Side-chain replacements in a minibinder for an archaeal nucleoside diphosphate kinase

The starting design was a 72-residue minibinder with three helices, all of which touched its target, a nucleoside diphosphate kinase from Archaea. The structures and changes in binding described here all came from computation, not experiment.

Target sequence: MEKTLVLIKPDAMVKELAGHIITDLYKTGLRMIGLKLVNIQRELAEQHYSEHREKPFFEELIKHITGELHNQENVIAIVYEGEDAVKKVRELAGKTHPEEASTKTIRGKYGRMHSKTNCFENVIHASDSPESAEREIKLWFEDKEIID

Starting binder sequence: GIENRLKLIADEFLAVQKMMRGLSDREVDSYRRFLYRYAKELVREEGRYLSNSQLIQKIIDVMNEMFSILFS

The predicted pose of the binder on its target:
């Protein structure tokens, strides 16, 4: 059965959005098979963002996910399982006003003003493919932390 | 000069992002320090090869990519 990874990132944690996010993710009908609070070490963050290692802002990505900028050292990592899990989670995470976000407007260039109240796209990580999900789940979870 | 103009563009971008996303002063300060360093290095390394318009586009592209990954 297809699996996907969700991370509720430090900025969402300090905004007390974790419960809202999990409640909305429940609407996918997917099975939650892993859930943990993670104190992120730098090595894990570097592995997570490894494809961006050469970007000039790589260090800023690391600071963001480790919670340095938010005084929030922990994130919630979740594994969901089900048919089309990757697609379903990404669609829910990206479901704001897509037509507004896809234009050449300021909104499309600089993100969204509408996402503060339903901020999945802004405050969570969702695996972008089944292949990425497999890699990311193995990075963030041990086998014993996943429910069969 | 052009470096100061790039820094002003970065400040304007960050002010918009702060308002839109509710960024803390600490976050904005960290991103500003990075963008200021990036602007300085960009002008030093590319300034005699690129027009001001091209330098401006480069910093806009980096800022958009960075925030896309950070928040999307």
């Amino acid at each position: 059965m297809e699996k996907t990874l969700v991370l509720i990132k430090p900025d969402a944690m300090v905004k007390e959005l974790a419960g809202h996010i999990i409640t909305d993710l429940y609407k996918t009908g997917l099975r939650m098979i892993g859930l943990k609070l993670v104190n992120i070490q730098r090595e894990l963050a570097e592995q997570h963002y490894s494809e961006h290692r050469e970007k000039p802002f790589f260090e800023e990505l690391i600071k963001h996910i480790t919670g340095e900028l938010h005084n929030q050292e922990n994130v919630i990592a979740i594994v969901y399982e089900g048919e089309d899990a990757v697609k379903k989670v990404r669609e829910l995470a990206g479901k704001t006003h897509p037509e507004e976000a896809s234009t050449k407007t300021i909104r499309g260039k600089y993100g969204r003003m509408h996402s503060k109240t339903n901020c999945f796209e802004n405050v969570i990580h969702a695996s972008d493919s089944p292949e990425s999900a497999e890699r990311e789940i193995k990075l963030w979870f041990e086998d014993k932390e996943i429910i069969d | 000069g052009i470096e100061n103009r790039l820094k002003l563009i970065a400040d304007e971008f960050l002010a918009v992002q702060k308002m839109m996303r509710g960024l803390s002063d600490r976050e904005v300060d960290s991103y500003r320090r990075f963008l200021y360093r990036y602007a300085k290095e960009l002008v030093r390394e590319e300034g005699r090869y690129l027009s001001n318009s091209q330098l401006i586009q480069k910093i806009i592209d980096v800022m958009n990519e960075m925030f896309s990954i950070l928040f999307s």

On the binder's first helix, Phe13 and Met20 rested against target Tyr110, and Arg21 hydrogen-bonded to target Lys15 and Asn122. The second helix lay along target Pro56, Phe57, Glu60 and the loop from Glu68 to Asn71. The third met a largely hydrophobic patch formed by target His52, Phe57, Leu61 and His64, and reached Lys55, Lys9 and Asn122. Each trial altered the best design so far and was compared with it. All replacements were in the binder.

In the first trial, Glu27Asp seemed to diminish predicted affinity. Glu27, on the second helix, had packed against target Leu69 and His70 and hydrogen-bonded to the histidine. Aspartate keeps the charge but is one methylene shorter, so it may have fallen short of that partner. The variant could not be placed reliably on the target, leaving this explanation untested, and Glu27 stayed.

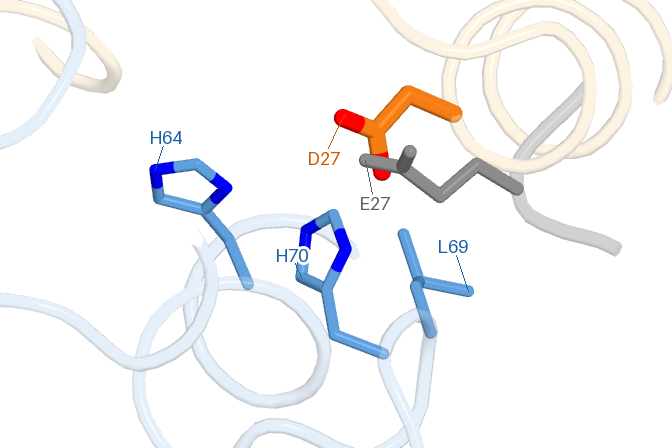
Glu27Asp beside target His64, Leu69 and His70, with the old side chain gray, the new one orange and target residues blue. Here and below, any dashes link polar atoms that lie close in one sampled model; the discussion ignores those that don't recur across predictions.

Swapped into the starting design, Arg21Tyr + Arg26Gln impaired predicted binding. Besides the hydrogen bonds of Arg21, this put at risk those from Arg26 to the target's Glu68 backbone and Asn71, and its packing on Leu69. Both replacements removed a long, charged hydrogen-bond donor. No dependable model of the complex emerged, and the cost could not be divided between them.

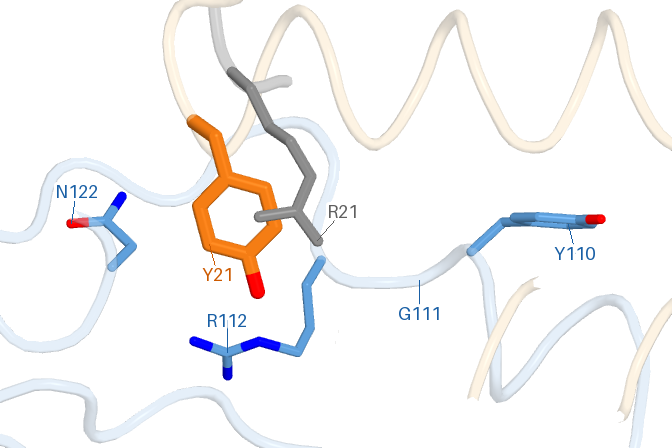
Arg21Tyr near target Tyr110, Gly111, Arg112 and Asn122.

The next trial was Arg21Lys + Arg26His, which was also predicted to hurt binding. Lysine preserves the positive charge but lacks arginine's broad guanidinium group, while histidine is shorter and usually neutral. Either might have disturbed the arginines' hydrogen bonds, but the variant's position was too uncertain to tell. Both arginines remained.

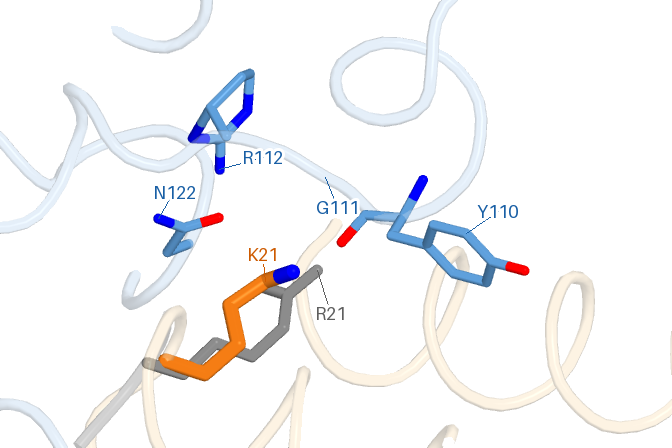
Arg21Lys, overlaid on the earlier design's pose, near target Tyr110, Arg112 and Asn122.

At the end of the third helix, Phe71Lys lowered predicted binding. The phenyl ring had lain against target Asn122, and a flexible, charged lysine would plausibly have covered that surface less well. Without a trustworthy pose its own contacts were unknown, and the replacement was dropped.

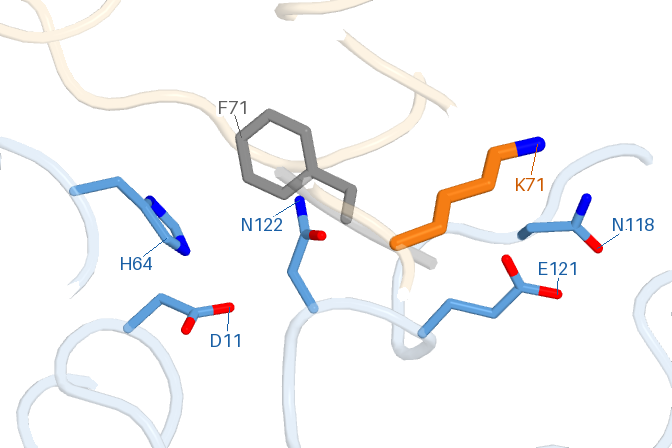
Phe71Lys among target Asp11, His64, Glu121 and Asn122.

Arg21Tyr + Phe71Met appeared to leave predicted affinity about intact. Tyr21 gave up the bond to target Lys15 but packed on Asn122 and made a backbone hydrogen bond with it. Met71 maintained the packing on Asn122 and added a backbone hydrogen bond to target Lys95. In this combination, at least, neither the arginine nor the aromatic ring at 71 was essential. With no clear gain, the starting design stood.

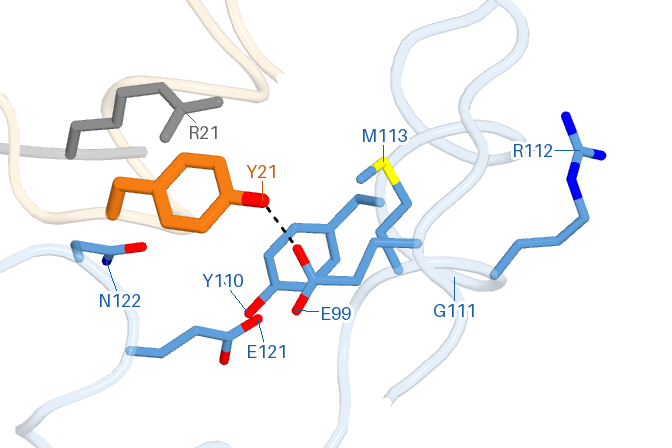
Arg21Tyr with target Tyr110, Arg112, Met113 and Asn122.

Introduced into that same design, Val62Thr + Leu70Ile did not appreciably alter predicted binding. Both sat on the third helix. Thr62 packed on target Phe57, which valine had only grazed. Ile70 met target Leu61 and His64 as leucine had, but lacked the backbone hydrogen bond to Lys9. These similarly sized side chains apparently fitted about as well overall, and neither was kept.

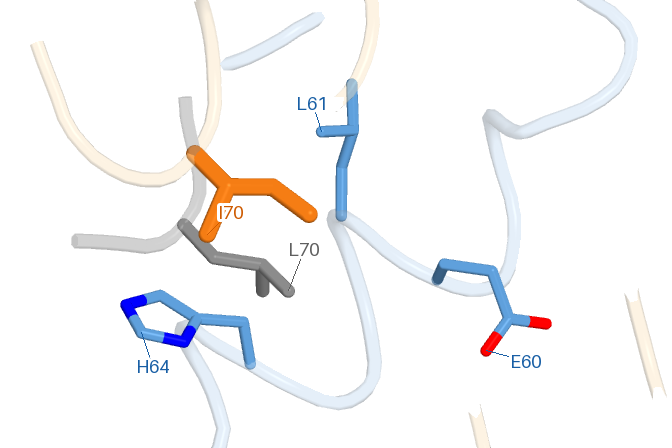
Leu70Ile against target Glu60, Leu61 and His64.

Then came Val62Met + Ser72Glu, which left predicted binding much the same. Met62 reached target Pro56 and Phe57. At the binder's tip, where serine had no lasting contact, Glu72 formed salt bridges with target Lys95 and Arg107 and backbone hydrogen bonds with Lys95 and Asn122. The binder shifted, and Phe71 gained a backbone hydrogen bond to Asn122 while Arg21 lost its bond there. The added contacts brought no net benefit, perhaps because burying charges costs them their water, and the pair was set aside.

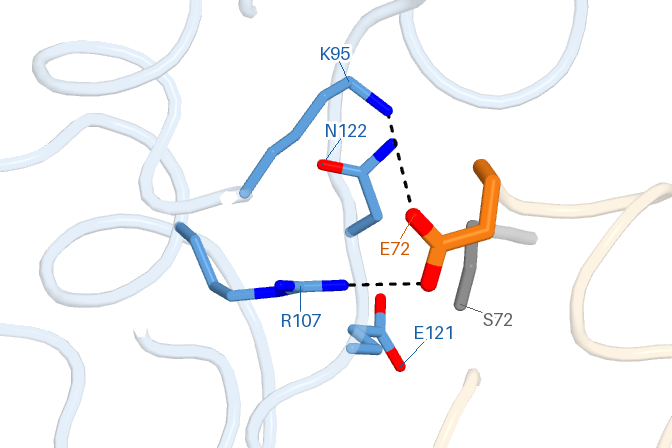
Ser72Glu near target Lys95, Arg107, Glu121 and Asn122.

In the following trial, Arg21Met + Met66Phe raised predicted binding. Met21 gave up the arginine's hydrogen bonds and merely brushed target Lys15 and Thr117 to Cys119. On the third helix, Phe66 retained methionine's contacts with target Phe57 and Glu60 and extended them to Leu61. A broad, rigid ring could have filled this hydrophobic patch more fully, although the trial did not separate the two replacements. Both were carried into the new best design so far.

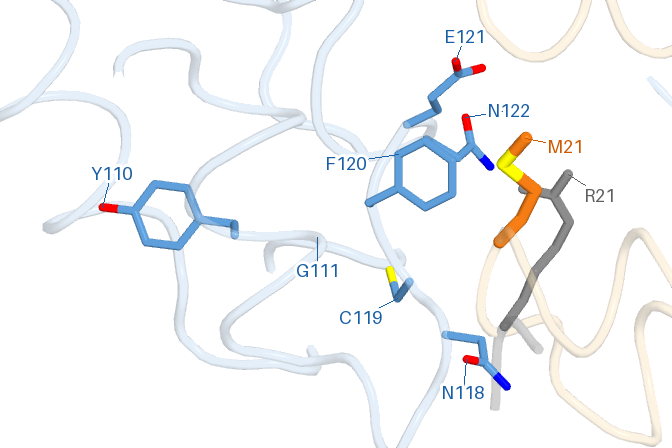
Arg21Met near target Tyr110, Asn118, Cys119 and Asn122.

Met21Pro + Ile69Ser seemed to diminish predicted affinity sharply, and no credible pose was found. Met21 had made only glancing contacts, but proline lacks a backbone amide hydrogen and can disrupt a helix. Ile69 had been nestled among target Tyr49, His52, Phe57 and Leu61, where a small, polar serine would probably leave a gap. Either could have accounted for the loss, and both were discarded.

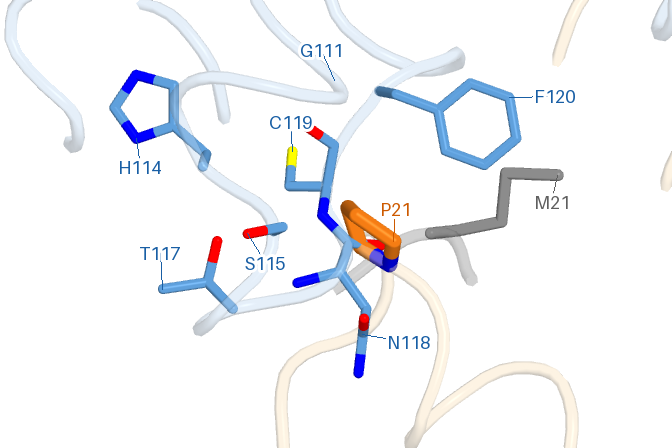
Met21Pro, superimposed on the earlier design's pose, near target Gly111 and Thr117 to Phe120.

Placed in the best design so far, Met20Asn greatly boosted predicted binding. Met20 by then only skimmed target Asn118 and Cys119, and Asn20 only skimmed Asn122, but the neighboring Met21 gained a backbone hydrogen bond to Asn122. A smaller, polar residue may have let the end of the first helix settle more favorably, though such slight contacts did not fully explain so large an effect. Asn20 was retained.

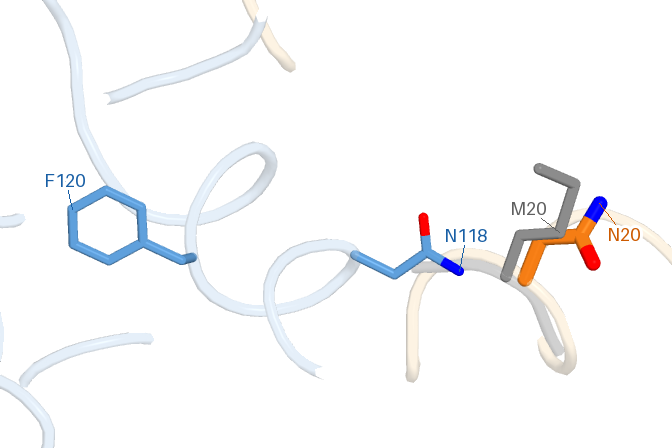
Met20Asn beside target Asn118 and Phe120.

The next pair was Tyr31Asp + Ser72Asn, and it was predicted to help binding. On the second helix, Asp31 traded tyrosine's packing on target Leu69 for a hydrogen bond to His64, despite lying near the like-charged Glu60. Ser72 had sat loosely beside target Arg90 and Ile124 to Ala126. Asn72 hydrogen-bonded to Arg90, made a backbone bond with Lys95, and paired backbone to backbone with Ala126 in a target strand. Binder Glu27 also gained packing on His64, while Arg26 lost its bond to target Asn71. The new polar links plausibly outweighed the losses, though neither replacement could be credited alone. Both went forward.

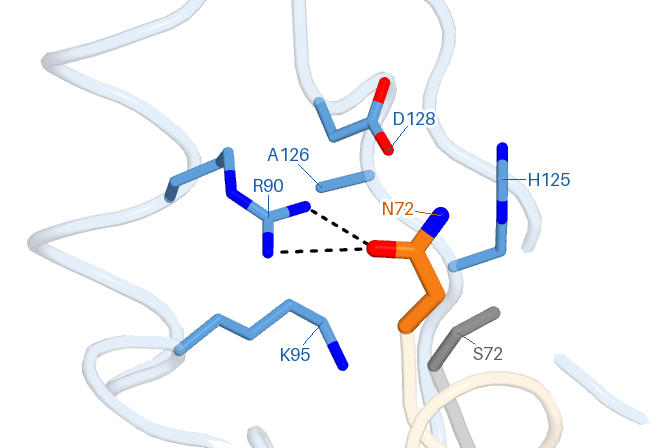
Ser72Asn with target Arg90, Lys95, His125, Ala126 and Asp128.

On this updated design, Glu3Leu + Ile69Val lowered predicted binding steeply. Glu3, early in the first helix, had no stable contact with the target, whereas Ile69 touched target Tyr49, His52, Phe57 and Leu61. One replacement removed a charge away from the interface and the other a single carbon within it. The variant could not be positioned with confidence, so contacts offered no explanation, and it was abandoned.

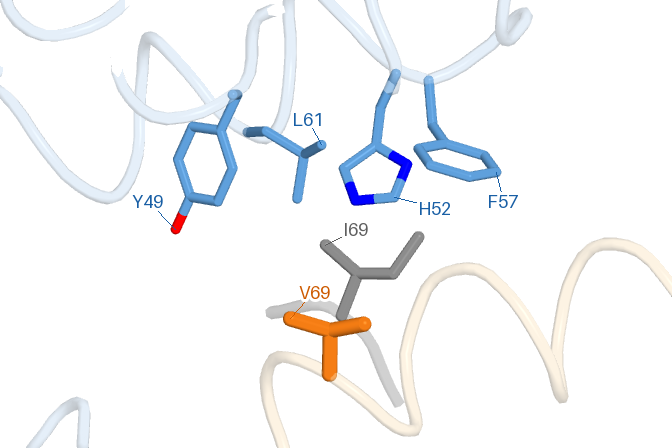
Ile69Val, laid over the earlier design's pose, among target Tyr49, His52, Phe57 and Leu61.

Arg26Lys + Tyr36His likewise seemed to weaken predicted affinity severely and gave no reliable pose. On the second helix, Arg26 now only grazed target Glu68, Leu69 and Asn71, and Tyr36 made no persistent contact. So little direct contact did not account for the drop. An effect on the binder's own fold was possible, and both original residues stayed.

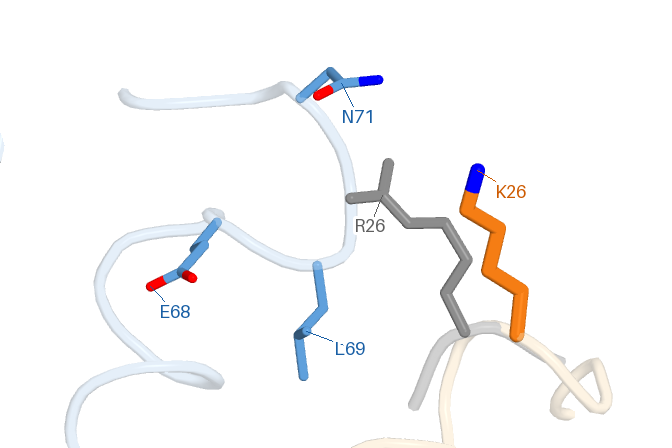
Arg26Lys, set onto the earlier design's pose, beside target Glu68, Leu69 and Asn71.

Made alone in the best design so far, the reversion Phe66Met impaired predicted binding. Methionine still touched target Phe57 and Glu60 but no longer reached Leu61, and binder Met21 lost its backbone hydrogen bond to Asn122. This isolated a benefit of phenylalanine at 66, probably from fuller packing that also steadied distant contacts. Phe66 was kept.

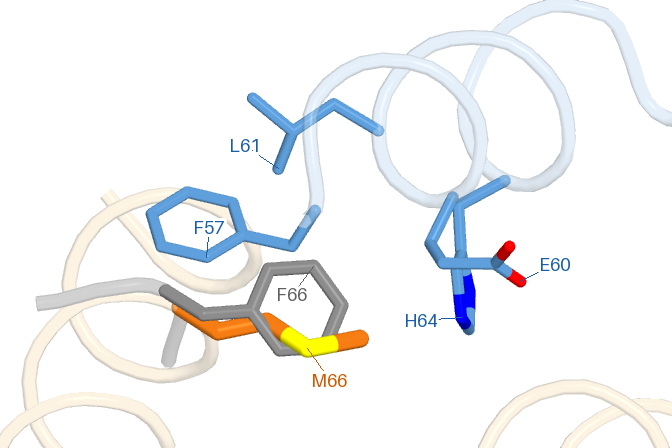
Phe66Met against target Phe57, Glu60, Leu61 and His64.

Next was its neighbor, with Glu65Trp predicted to hurt binding badly. Glu65 had packed on target Lys55 and Phe57 and formed a salt bridge with the lysine. Tryptophan cannot supply that charge, and its bulk may have crowded the edge of the hydrophobic patch. No dependable pose was available to distinguish these causes, and the glutamate remained.

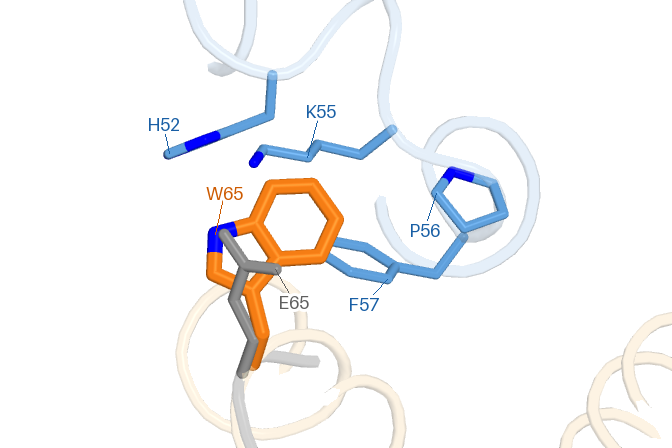
Glu65Trp, overlaid on the earlier design's pose, near target His52, Lys55, Pro56 and Phe57.

At position 71, Phe71Asp reduced predicted binding. Aspartate preserved the backbone hydrogen bond to target Lys95 and formed a salt bridge with Arg107, but lost the packing on Asn122. Binder Asn72 gained a backbone hydrogen bond to target His125, while Val62 came away from Phe57. Since lysine had also fared worse and methionine had been tolerated in a pair, nonpolar packing here seemed more valuable than either charge. Phe71 stayed.

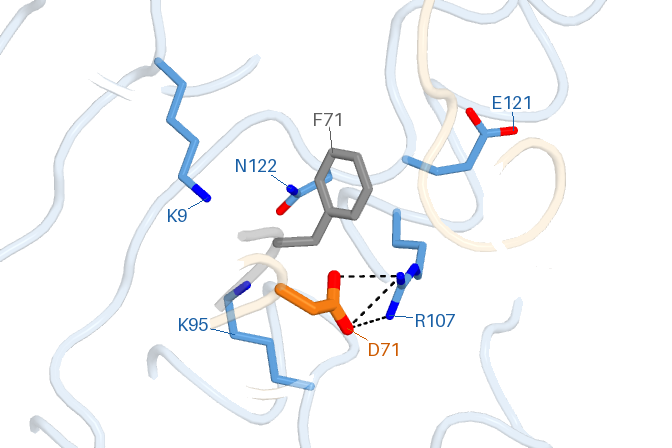
Phe71Asp among target Lys9, Lys95, Arg107 and Asn122.

Ile56Thr + Ile69Val appeared to leave predicted affinity essentially intact. Position 56, on the binder's third helix, did not engage the target with either residue, and Val69 touched the same target Tyr49, His52, Phe57 and Leu61 as isoleucine. The pocket therefore seemed able to accept valine, which cast suspicion on Glu3Leu, or on that particular combination, for the earlier steep loss. The best design so far was unchanged.

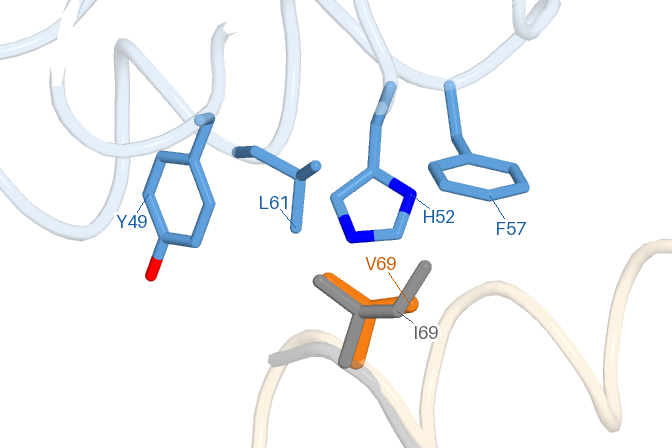
Ile69Val surrounded by target Tyr49, His52, Phe57 and Leu61.

Finally, Ile59Phe + Ile69Val kept predicted binding about steady. Position 59, also on the third helix, stayed clear of the interface, and Val69 again preserved isoleucine's contacts. Binder Asp31 gained a backbone hydrogen bond to target Glu60, while Val62 lost its packing on Phe57. This supported the tolerance for valine without showing any advantage, and the pair was not adopted.

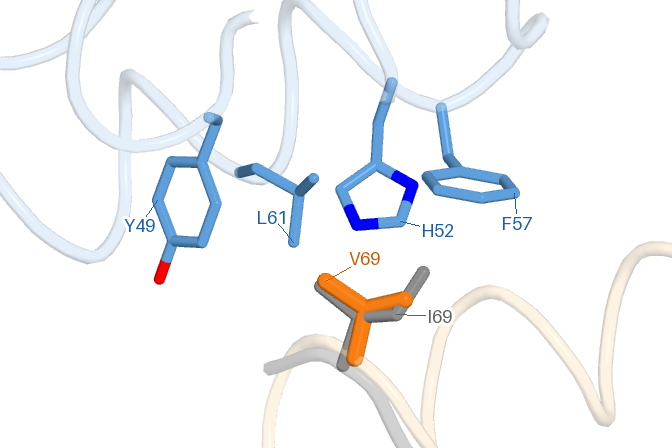
Ile69Val beside target Tyr49, His52, Phe57 and Leu61.

The best design overall carried Met20Asn + Arg21Met + Tyr31Asp + Met66Phe + Ser72Asn. It was predicted to bind far better than the starting design, and its interface was modelled with confidence.

Final binder sequence: GIENRLKLIADEFLAVQKMNMGLSDREVDSDRRFLYRYAKELVREEGRYLSNSQLIQKIIDVMNEFFSILFN

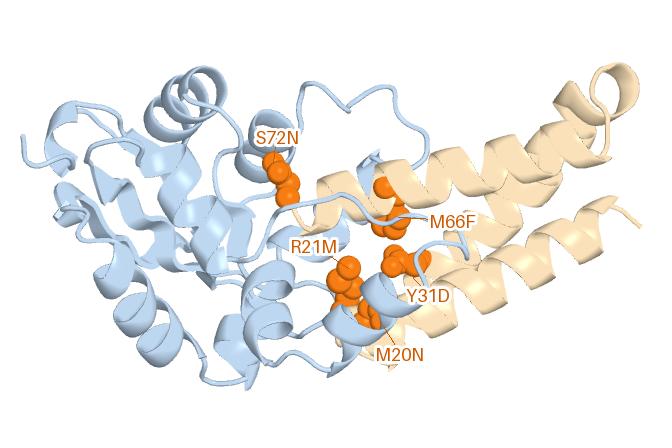
The whole final complex, with the target pale blue, the binder pale orange and side chains that differ from the start as orange spheres.

For this target, the predictions favored a hydrophobic third-helix face over target Tyr49, His52, Phe57, Leu61 and His64. That meant phenylalanine rather than methionine at binder position 66, isoleucine or valine at 69, and leucine or perhaps isoleucine at 70. Binder Val62, Phe34 and Tyr38 added packing around target Pro56, though the two aromatic residues were never varied. Position 71 did best with a large nonpolar side chain against target Asn122.

Around that core, the predictions favored well-placed polar groups: binder Glu65 opposite target Lys55, and Glu27 reaching target His64 and His70. Asparagine at binder position 20, near target Asn122, gave the largest predicted gain. Binder Asp31 beside target His64 and Asn72 beside target Arg90, Lys95 and Ala126 were supported as a pair, while position 21 accepted methionine and contributed a backbone hydrogen bond.

The predictions argued against shortening Glu27, putting tryptophan at 65, or placing either charge at 71. Proline at 21, serine at 69, leucine at 3, histidine at 36 and any replacement of Arg26 deserved caution, although each was tried only in pairs. New salt bridges did not by themselves improve predicted binding, and were a poor trade when they came at the expense of packing.